# Minibinder variants against a Veillonella nucleotidyl transferase domain

A phenylalanine on a loop of the target marks one end of a largely hydrophobic site that runs across strands to helices bearing glutamates. The target was a polymerase nucleotidyl transferase domain-containing protein from Veillonella, possibly just one domain of it, and the binder was an 89-residue miniprotein. All structures and changes in binding described here were predicted, not measured.

Target sequence: MDLLKKYKNNHIIEKLIENIFLYSRFNNVYLFGSILSNVKINISDIDMLLIYDLFTNDIVHSVDNIKAKLKDITGHEIHLTVLSISELNELRFLEKLNSKYLKIK

Starting binder: MDEEERIARMLKFRAENIFQAALRILGLEGLEFEMEERRHGDNYIFIFKYKETGETITVTITSEDVDEQLREARPEIEEFLEEILRRRR

Co-folded model of the target and the binder:
Amino acid sequence: MDLLKKYKNNHIIEKLIENIFLYSRFNNVYLFGSILSNVKINISDIDMLLIYDLFTNDIVHSVDNIKAKLKDITGHEIHLTVLSISELNELRFLEKLNSKYLKIK
Amino acid sequence: MDEEERIARMLKFRAENIFQAALRILGLEGLEFEMEERRHGDNYIFIFKYKETGETITVTITSEDVDEQLREARPEIEEFLEEILRRRR
């Protein structure tokens, strides 16, 4: 699938990818929601899904840091959904997004 | 931070994220909810309140079986939210 090529001129998505080191504590990172819309609109919030394997207190601190730094970098509020690998699968979260997500890590 | 506060923060974090994920899946992200945290003995209690109607769902977790208890809470959260969705149709 060529979704990264579709979004190559989106400066917000490029900033999220350029800051991939912020997500080092997470196994996977996805974008979803209005940031992926082709409709010409102003984005109010950036929806991100962060997936971890084993919970540690570092996960909570990392989430706080990601939210604060990405708000500074993008100028948008960051809405983070944070799930373990097993929670992601049990909820079938990605399946219920109907391919309307972009994996950036 | 002491161990009890660390556990409470971890349980609050995980409960809130499961609730938010369920909201997103059902398309209810735009609805306003509050979360109240209580503790009773070894039970960590998280009460999610729908602000429009005052309806609540309570998630009670102990630190010993967090993954199992959250797994068991998920369908109850989904049923609570589905009832709200049904009334809005």

The binder's first helix lay along the site, from the target's Phe55 and Asn57 to its Phe93 and Lys96. The second helix reached the target's Glu90 and Leu91. Each variant was built on the baseline, the best design up to that point, and compared with it.

## Met10Lys, Arg14Leu and Arg24Tyr

The Met10Lys, Arg14Leu and Arg24Tyr variant was dropped, with far worse predicted binding. On the first helix, Lys10 still lay against the target's Phe55, but Leu14 gave up the salt bridge to Glu87 and only grazed it and Tyr52. Tyr24 stayed against the target's Phe32 and Phe93, added Thr81, and traded a salt bridge with Asp47 for a hydrogen bond. The binder's Ile18 and Arg74 also lost packing against Glu87 and Glu90, respectively. Weaker pairing with the target's acids may have mattered, though no replacement was isolated.

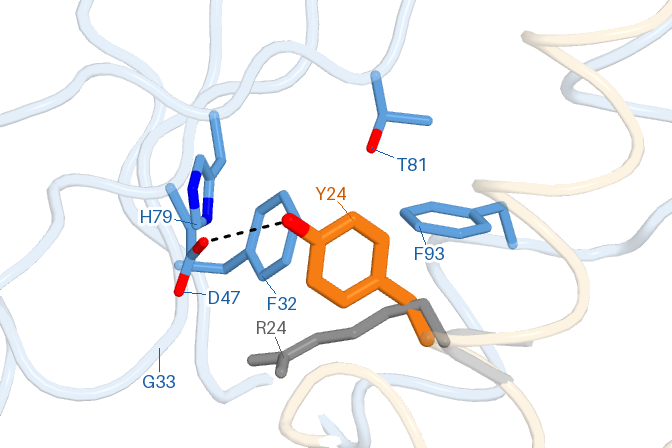
Arg24Tyr near the target's Phe32, Asp47, Thr81 and Phe93, with the old side chain gray, the new one orange and target residues blue. These views use one predicted model apiece and draw its polar contacts as dashes; the description keeps to bonds found in a majority of the models.

## Phe13His, Ala21Gly and Ile25Val

Against the target, the Phe13His, Ala21Gly and Ile25Val form was predicted to perform far worse than the baseline. It could not be placed reliably, so its contacts were unknown. In the first helix, Phe13 had nestled among the target's Phe55, Ile59, Val60, Val63 and Val82, Ala21 had met Leu83 and Phe93, and Ile25 had met Phe93 and Lys96. All three replacements reduced nonpolar surface, and glycine tends to destabilize helices.

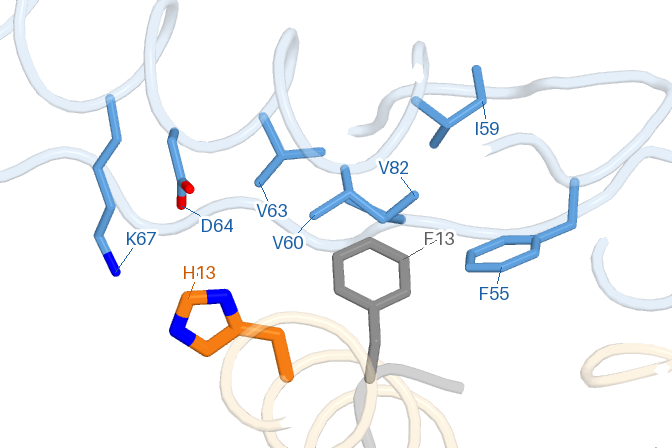
Phe13His among the target's Phe55, Ile59, Val60, Val63 and Val82.

## Arg6Leu, Ile18His and Ile25Phe

According to the model, Arg6Leu, Ile18His and Ile25Phe together likely diminished binding greatly. No dependable bound arrangement emerged. These first-helix positions had touched the target's Asn57, Glu87, and Phe93 with Lys96, respectively. A rigid ring at 18 or 25 may have fitted poorly where isoleucine had sat.

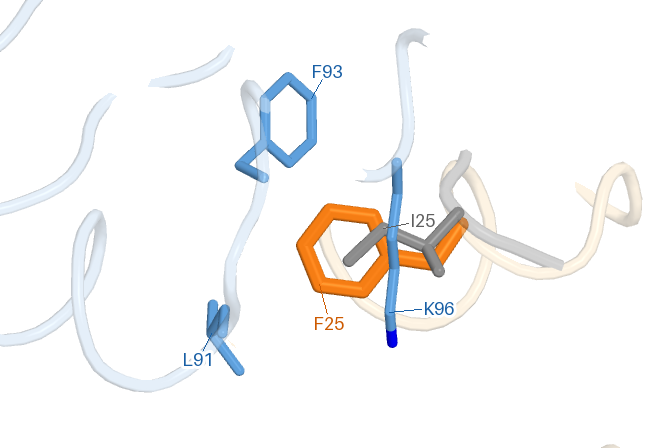
Ile25Phe beside the target's Leu91, Phe93 and Lys96.

## Arg14Tyr, Ile25Tyr and Glu29Ser

Arg14Tyr, Ile25Tyr and Glu29Ser versus the baseline in predicted binding: a large advantage to the baseline. The variant's position on the target was uncertain. Tyr14 lacked the charge that had paired with the target's Glu87, and Tyr25 brought a bulky, polar-tipped ring to the position facing Phe93. The binder's Glu29, in a loop, had made no lasting contact, so the other two seemed likelier causes.

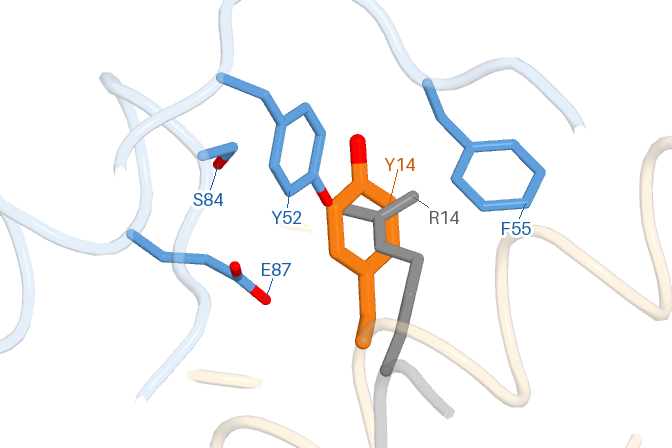
Arg14Tyr near the target's Tyr52, Phe55, Ser84 and Glu87.

## Arg71Ile

The Arg71Ile variant was set aside, as it was predicted to bind worse. Arg71, on the second helix, had both rested against the target's Glu90 and formed a salt bridge with it. Isoleucine kept only the packing, and the binder's Asp67 now lay close to the target's Glu87. Removing a positive charge probably left these acids less well balanced.

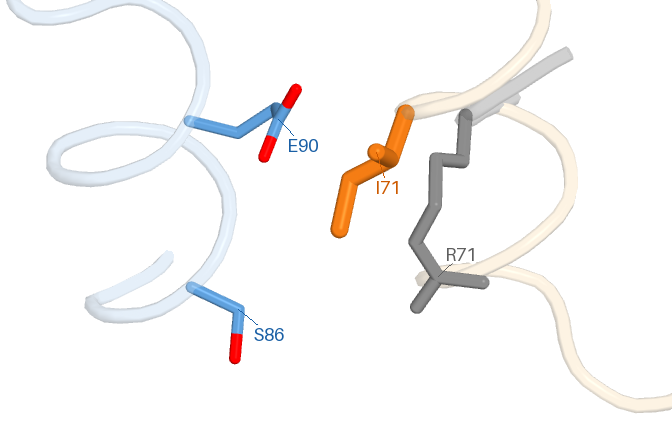
Arg71Ile beside the target's Ser86 and Glu90.

## Arg6Thr, Arg9Met and Ile25Lys

The Arg6Thr, Arg9Met and Ile25Lys form fared far worse than the baseline in the prediction, and had no trustworthy placement. Early in the first helix, Arg6 had touched the target's Asn57 and Arg9 its Val60. Lys25 put a positive charge at a position facing the target's Phe93 and Lys96, a plausible mismatch that could not be separated from the loss of the arginines.

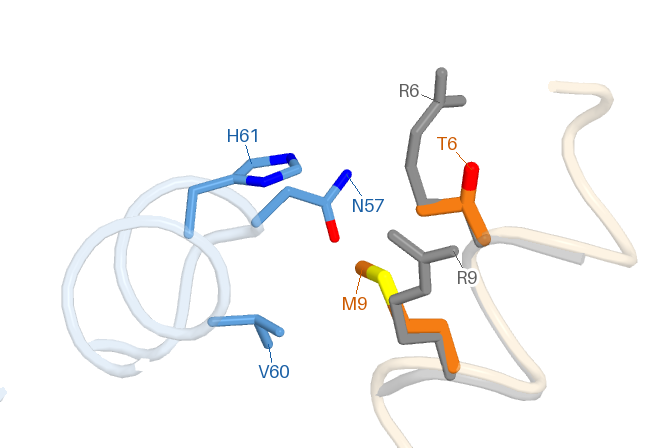
Arg6Thr and Arg9Met near the target's Asn57, Val60 and His61, with the variant laid onto the earlier design's pose.

## Met10Lys, Phe13Tyr and Ala21Val

The model suggested that Met10Lys, Phe13Tyr and Ala21Val sharply weakened binding. Lys10 stayed on the target's Phe55. Tyr13 held Phe55, Val60 and Val63 but lost Ile59 and Val82, while Val21 kept Leu83 and lost Phe93.

The binder's Arg14 lost its salt bridge to Glu87, and Asn17 and Ile18 lost packing against Val82 and Glu87. Arg24 gained hydrogen bonds to the target's His79 and Thr81, and Arg74 paired with Glu87. Such widespread changes suggested that larger side chains at 13 and 21 had unseated the helix.

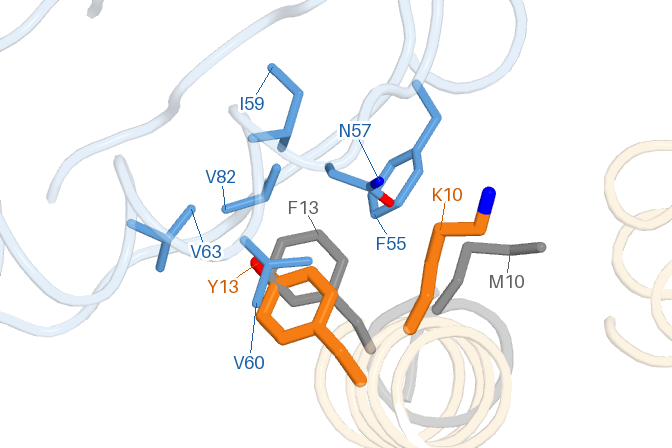
Phe13Tyr and Met10Lys near the target's Phe55, Ile59, Val60, Val63 and Val82.

## Asn17Gln

Asn17Gln versus the baseline in predicted binding: a tie, so Asn17 stayed. In the middle of the first helix, both amides lay against the target's Val82 and hydrogen-bonded to its backbone. The extra methylene was apparently accommodated without adding anything.

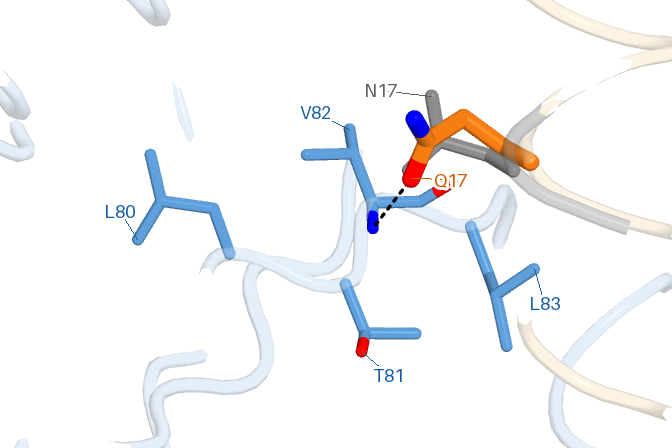
Asn17Gln along the target's Leu80, Thr81, Val82 and Leu83.

## Phe13Leu

The Phe13Leu variant was discarded, its computed binding being far worse. This replacement alone left the model unsure where the binder sat. Leucine is hydrophobic but smaller than phenylalanine and lacks its flat ring, so it probably could not span the target's pocket from Phe55 to Val63 and Val82.

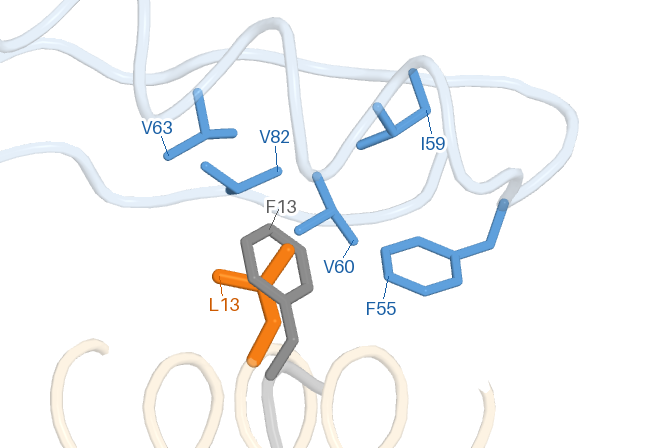
Phe13Leu among the target's Phe55, Ile59, Val60, Val63 and Val82.

## Arg6Ala and Ala21Met

Against the target, the Arg6Ala and Ala21Met form was expected to do far worse than the baseline. No reliable complex was obtained. Ala6 removed the long side chain that had reached the target's Asn57, and Met21 added bulk where a methyl group had met Leu83 and Phe93. Crowding at 21 would agree with the valine variant, but neither was tested alone.

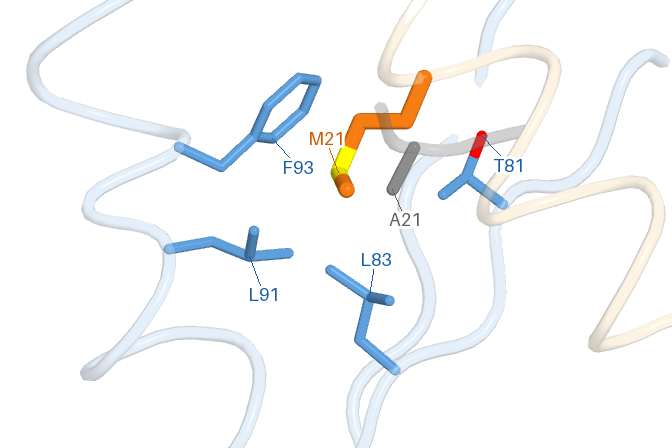
Ala21Met near the target's Thr81, Leu83, Leu91 and Phe93.

## Phe13Tyr

By the model's account, Phe13Tyr on its own likely reduced binding greatly. This time the binder's placement was unresolved. Tyrosine adds only a hydroxyl, which needs room and a hydrogen-bonding partner, and the target's nonpolar pocket probably offered neither. Together with the leucine result, this pointed to a close match for phenylalanine.

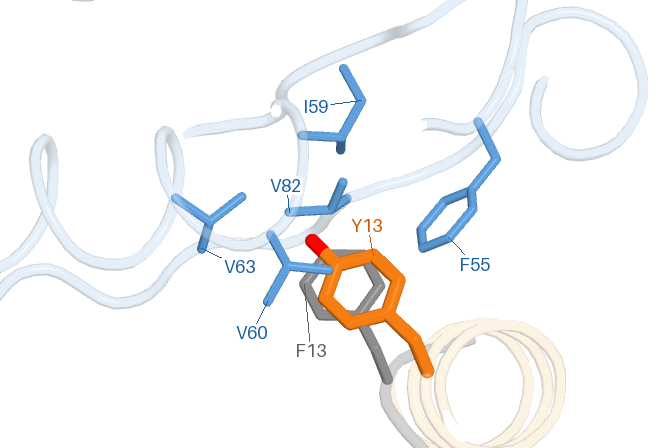
Phe13Tyr among the target's Phe55, Ile59, Val60, Val63 and Val82.

## Arg24Asn

Arg24Asn versus the baseline in predicted binding: advantage to the variant, which became the new baseline. Late in the first helix, asparagine kept the contacts with the target's Phe32 and Phe93, gave up the Asp47 salt bridge and hydrogen-bonded to Thr81. That salt bridge was evidently dispensable. A short amide may have settled here more easily than a long, flexible arginine.

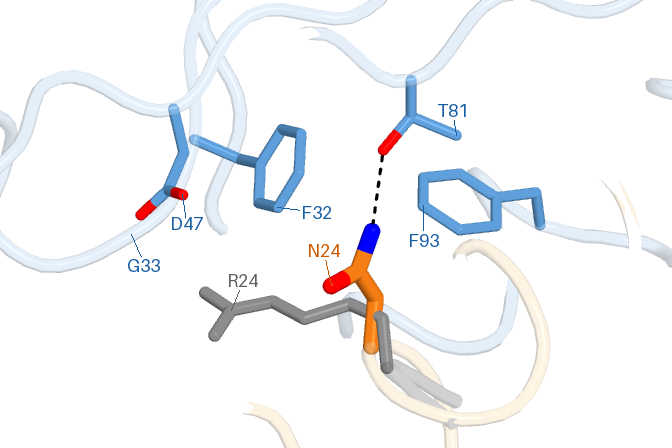
Arg24Asn near the target's Phe32, Asp47, Thr81 and Phe93.

## Arg6Lys and Glu78Gln

The Arg6Lys and Glu78Gln variant was a keeper, predicted to bind better, and both replacements joined Arg24Asn in the baseline. Lys6 touched the target's Asn57 as arginine had. On the second helix, Glu78 had only brushed the target's Leu91, and Gln78 made no persistent contact. The binder's Ile18 lost its contact with Glu87. The contacts did not explain the gain, although shedding a negative charge on the helix facing Glu90 may have helped.

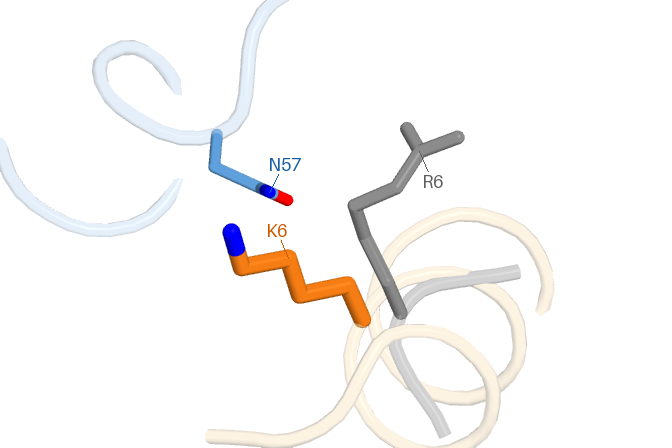
Arg6Lys beside the target's Asn57.

## Phe13Leu, Gln20His and Ile25Val

The Phe13Leu, Gln20His and Ile25Val form was modelled as performing far worse than the baseline, and its docking was too uncertain to interpret. In the first helix, Gln20 had lain against the target's Thr81, and Ile25 by now touched Leu91 as well as Phe93 and Lys96. Phe13Leu alone had caused a similar predicted loss earlier, so little could be learned about the other two.

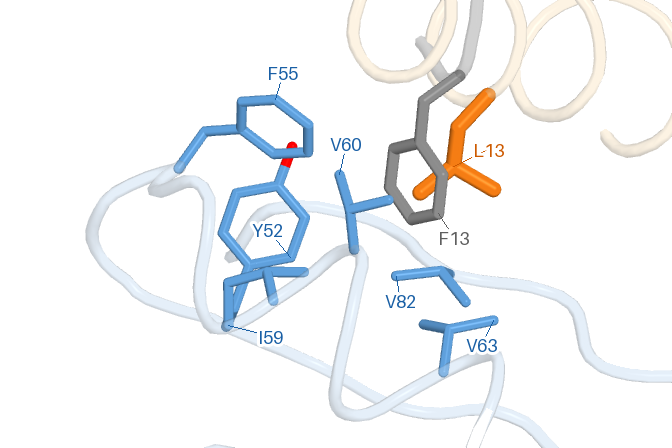
Phe13Leu near the target's Tyr52, Phe55, Ile59, Val60, Val63 and Val82.

## Met10Glu

From what the model said, Met10Glu likely had little effect on binding, and Met10 was retained. Glutamate lay against the target's Phe55, as methionine and lysine had. This first-helix position probably needed only an aliphatic stretch against the ring, leaving a charged tip free to face water.

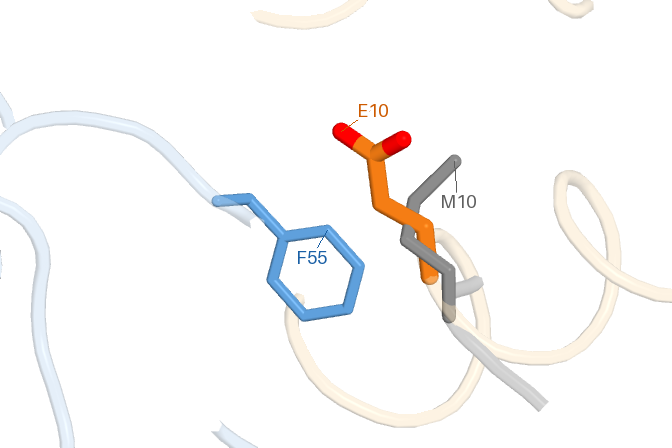
Met10Glu beside the target's Phe55.

## Gln20Lys, His40Glu and Arg74Ile

Gln20Lys, His40Glu and Arg74Ile versus the baseline in predicted binding: advantage to the variant, and all three were carried forward. Lys20 exchanged packing against the target's Thr81 for a hydrogen bond to the Leu80 backbone. Position 40, on the binder's first strand, made no regular contact either way. On the second helix, Ile74 gave up a salt bridge with Glu90 and nestled against Glu87, Glu90 and Leu91.

The binder's Arg14 gained a hydrogen bond to Tyr52 and contact with Phe55, and Ile18 returned to Glu87. Arg9 left Val60, and Arg71 lost its salt bridge while still touching Glu90. Closer packing and new hydrogen bonds may have outweighed these losses, but no single replacement could be credited.

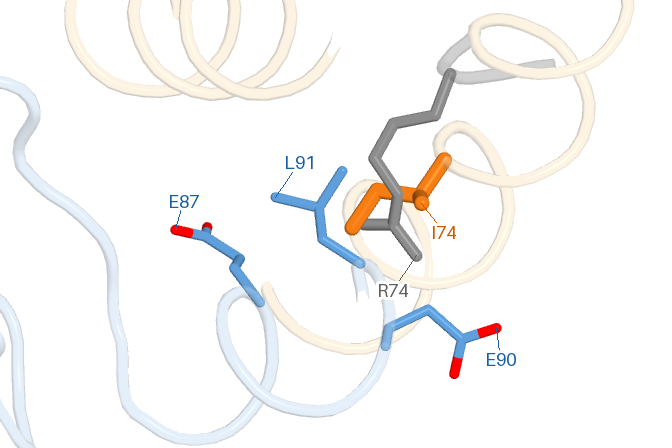
Arg74Ile beside the target's Glu87, Glu90 and Leu91.

## The final design

The best design carried Arg6Lys, Gln20Lys, Arg24Asn, His40Glu, Arg74Ile and Glu78Gln. Its predicted binding was far better than that of the starting binder, and its interface was modelled with confidence. In this complex, Asn24 retained only its contact with the target's Phe93, while Gln78 touched Leu91 and hydrogen-bonded to its backbone.

Final binder: MDEEEKIARMLKFRAENIFKAALNILGLEGLEFEMEERREGDNYIFIFKYKETGETITVTITSEDVDEQLREAIPEIQEFLEEILRRRR

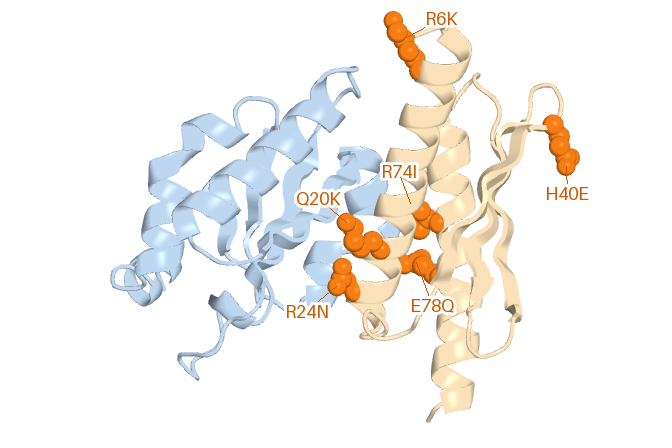
The whole final complex, with the target pale blue, the binder pale orange and side chains that differ from the start as orange spheres.

## What the target wants from a binder

Above all, the predictions favored phenylalanine at binder position 13, in the target's pocket of Phe55, Ile59, Val60, Val63 and Val82. Both leucine and tyrosine there were enough to cause a large predicted loss. Along the target's strand, the favored designs offered backbone hydrogen bonds: an amide at 17 to Val82 and, in the final design, lysine at 20 to Leu80.

Around the target's Phe93, the predictions preferred asparagine to arginine at binder position 24. They also supported keeping Ala21 and Ile25 and avoiding bulk at 21, although these positions were only changed in combinations. Position 10 tolerated a charged residue.

Near the target's Glu87 and Glu90, the favored designs kept arginines at 14 and 71, with isoleucine at 71 best avoided. Yet the best design had isoleucine at 74 against Leu91, and had shed its salt bridges to both Asp47 and Glu90. Overall, the predictions favored well-fitted nonpolar side chains, backbone hydrogen bonds and some positive charge beside the glutamates.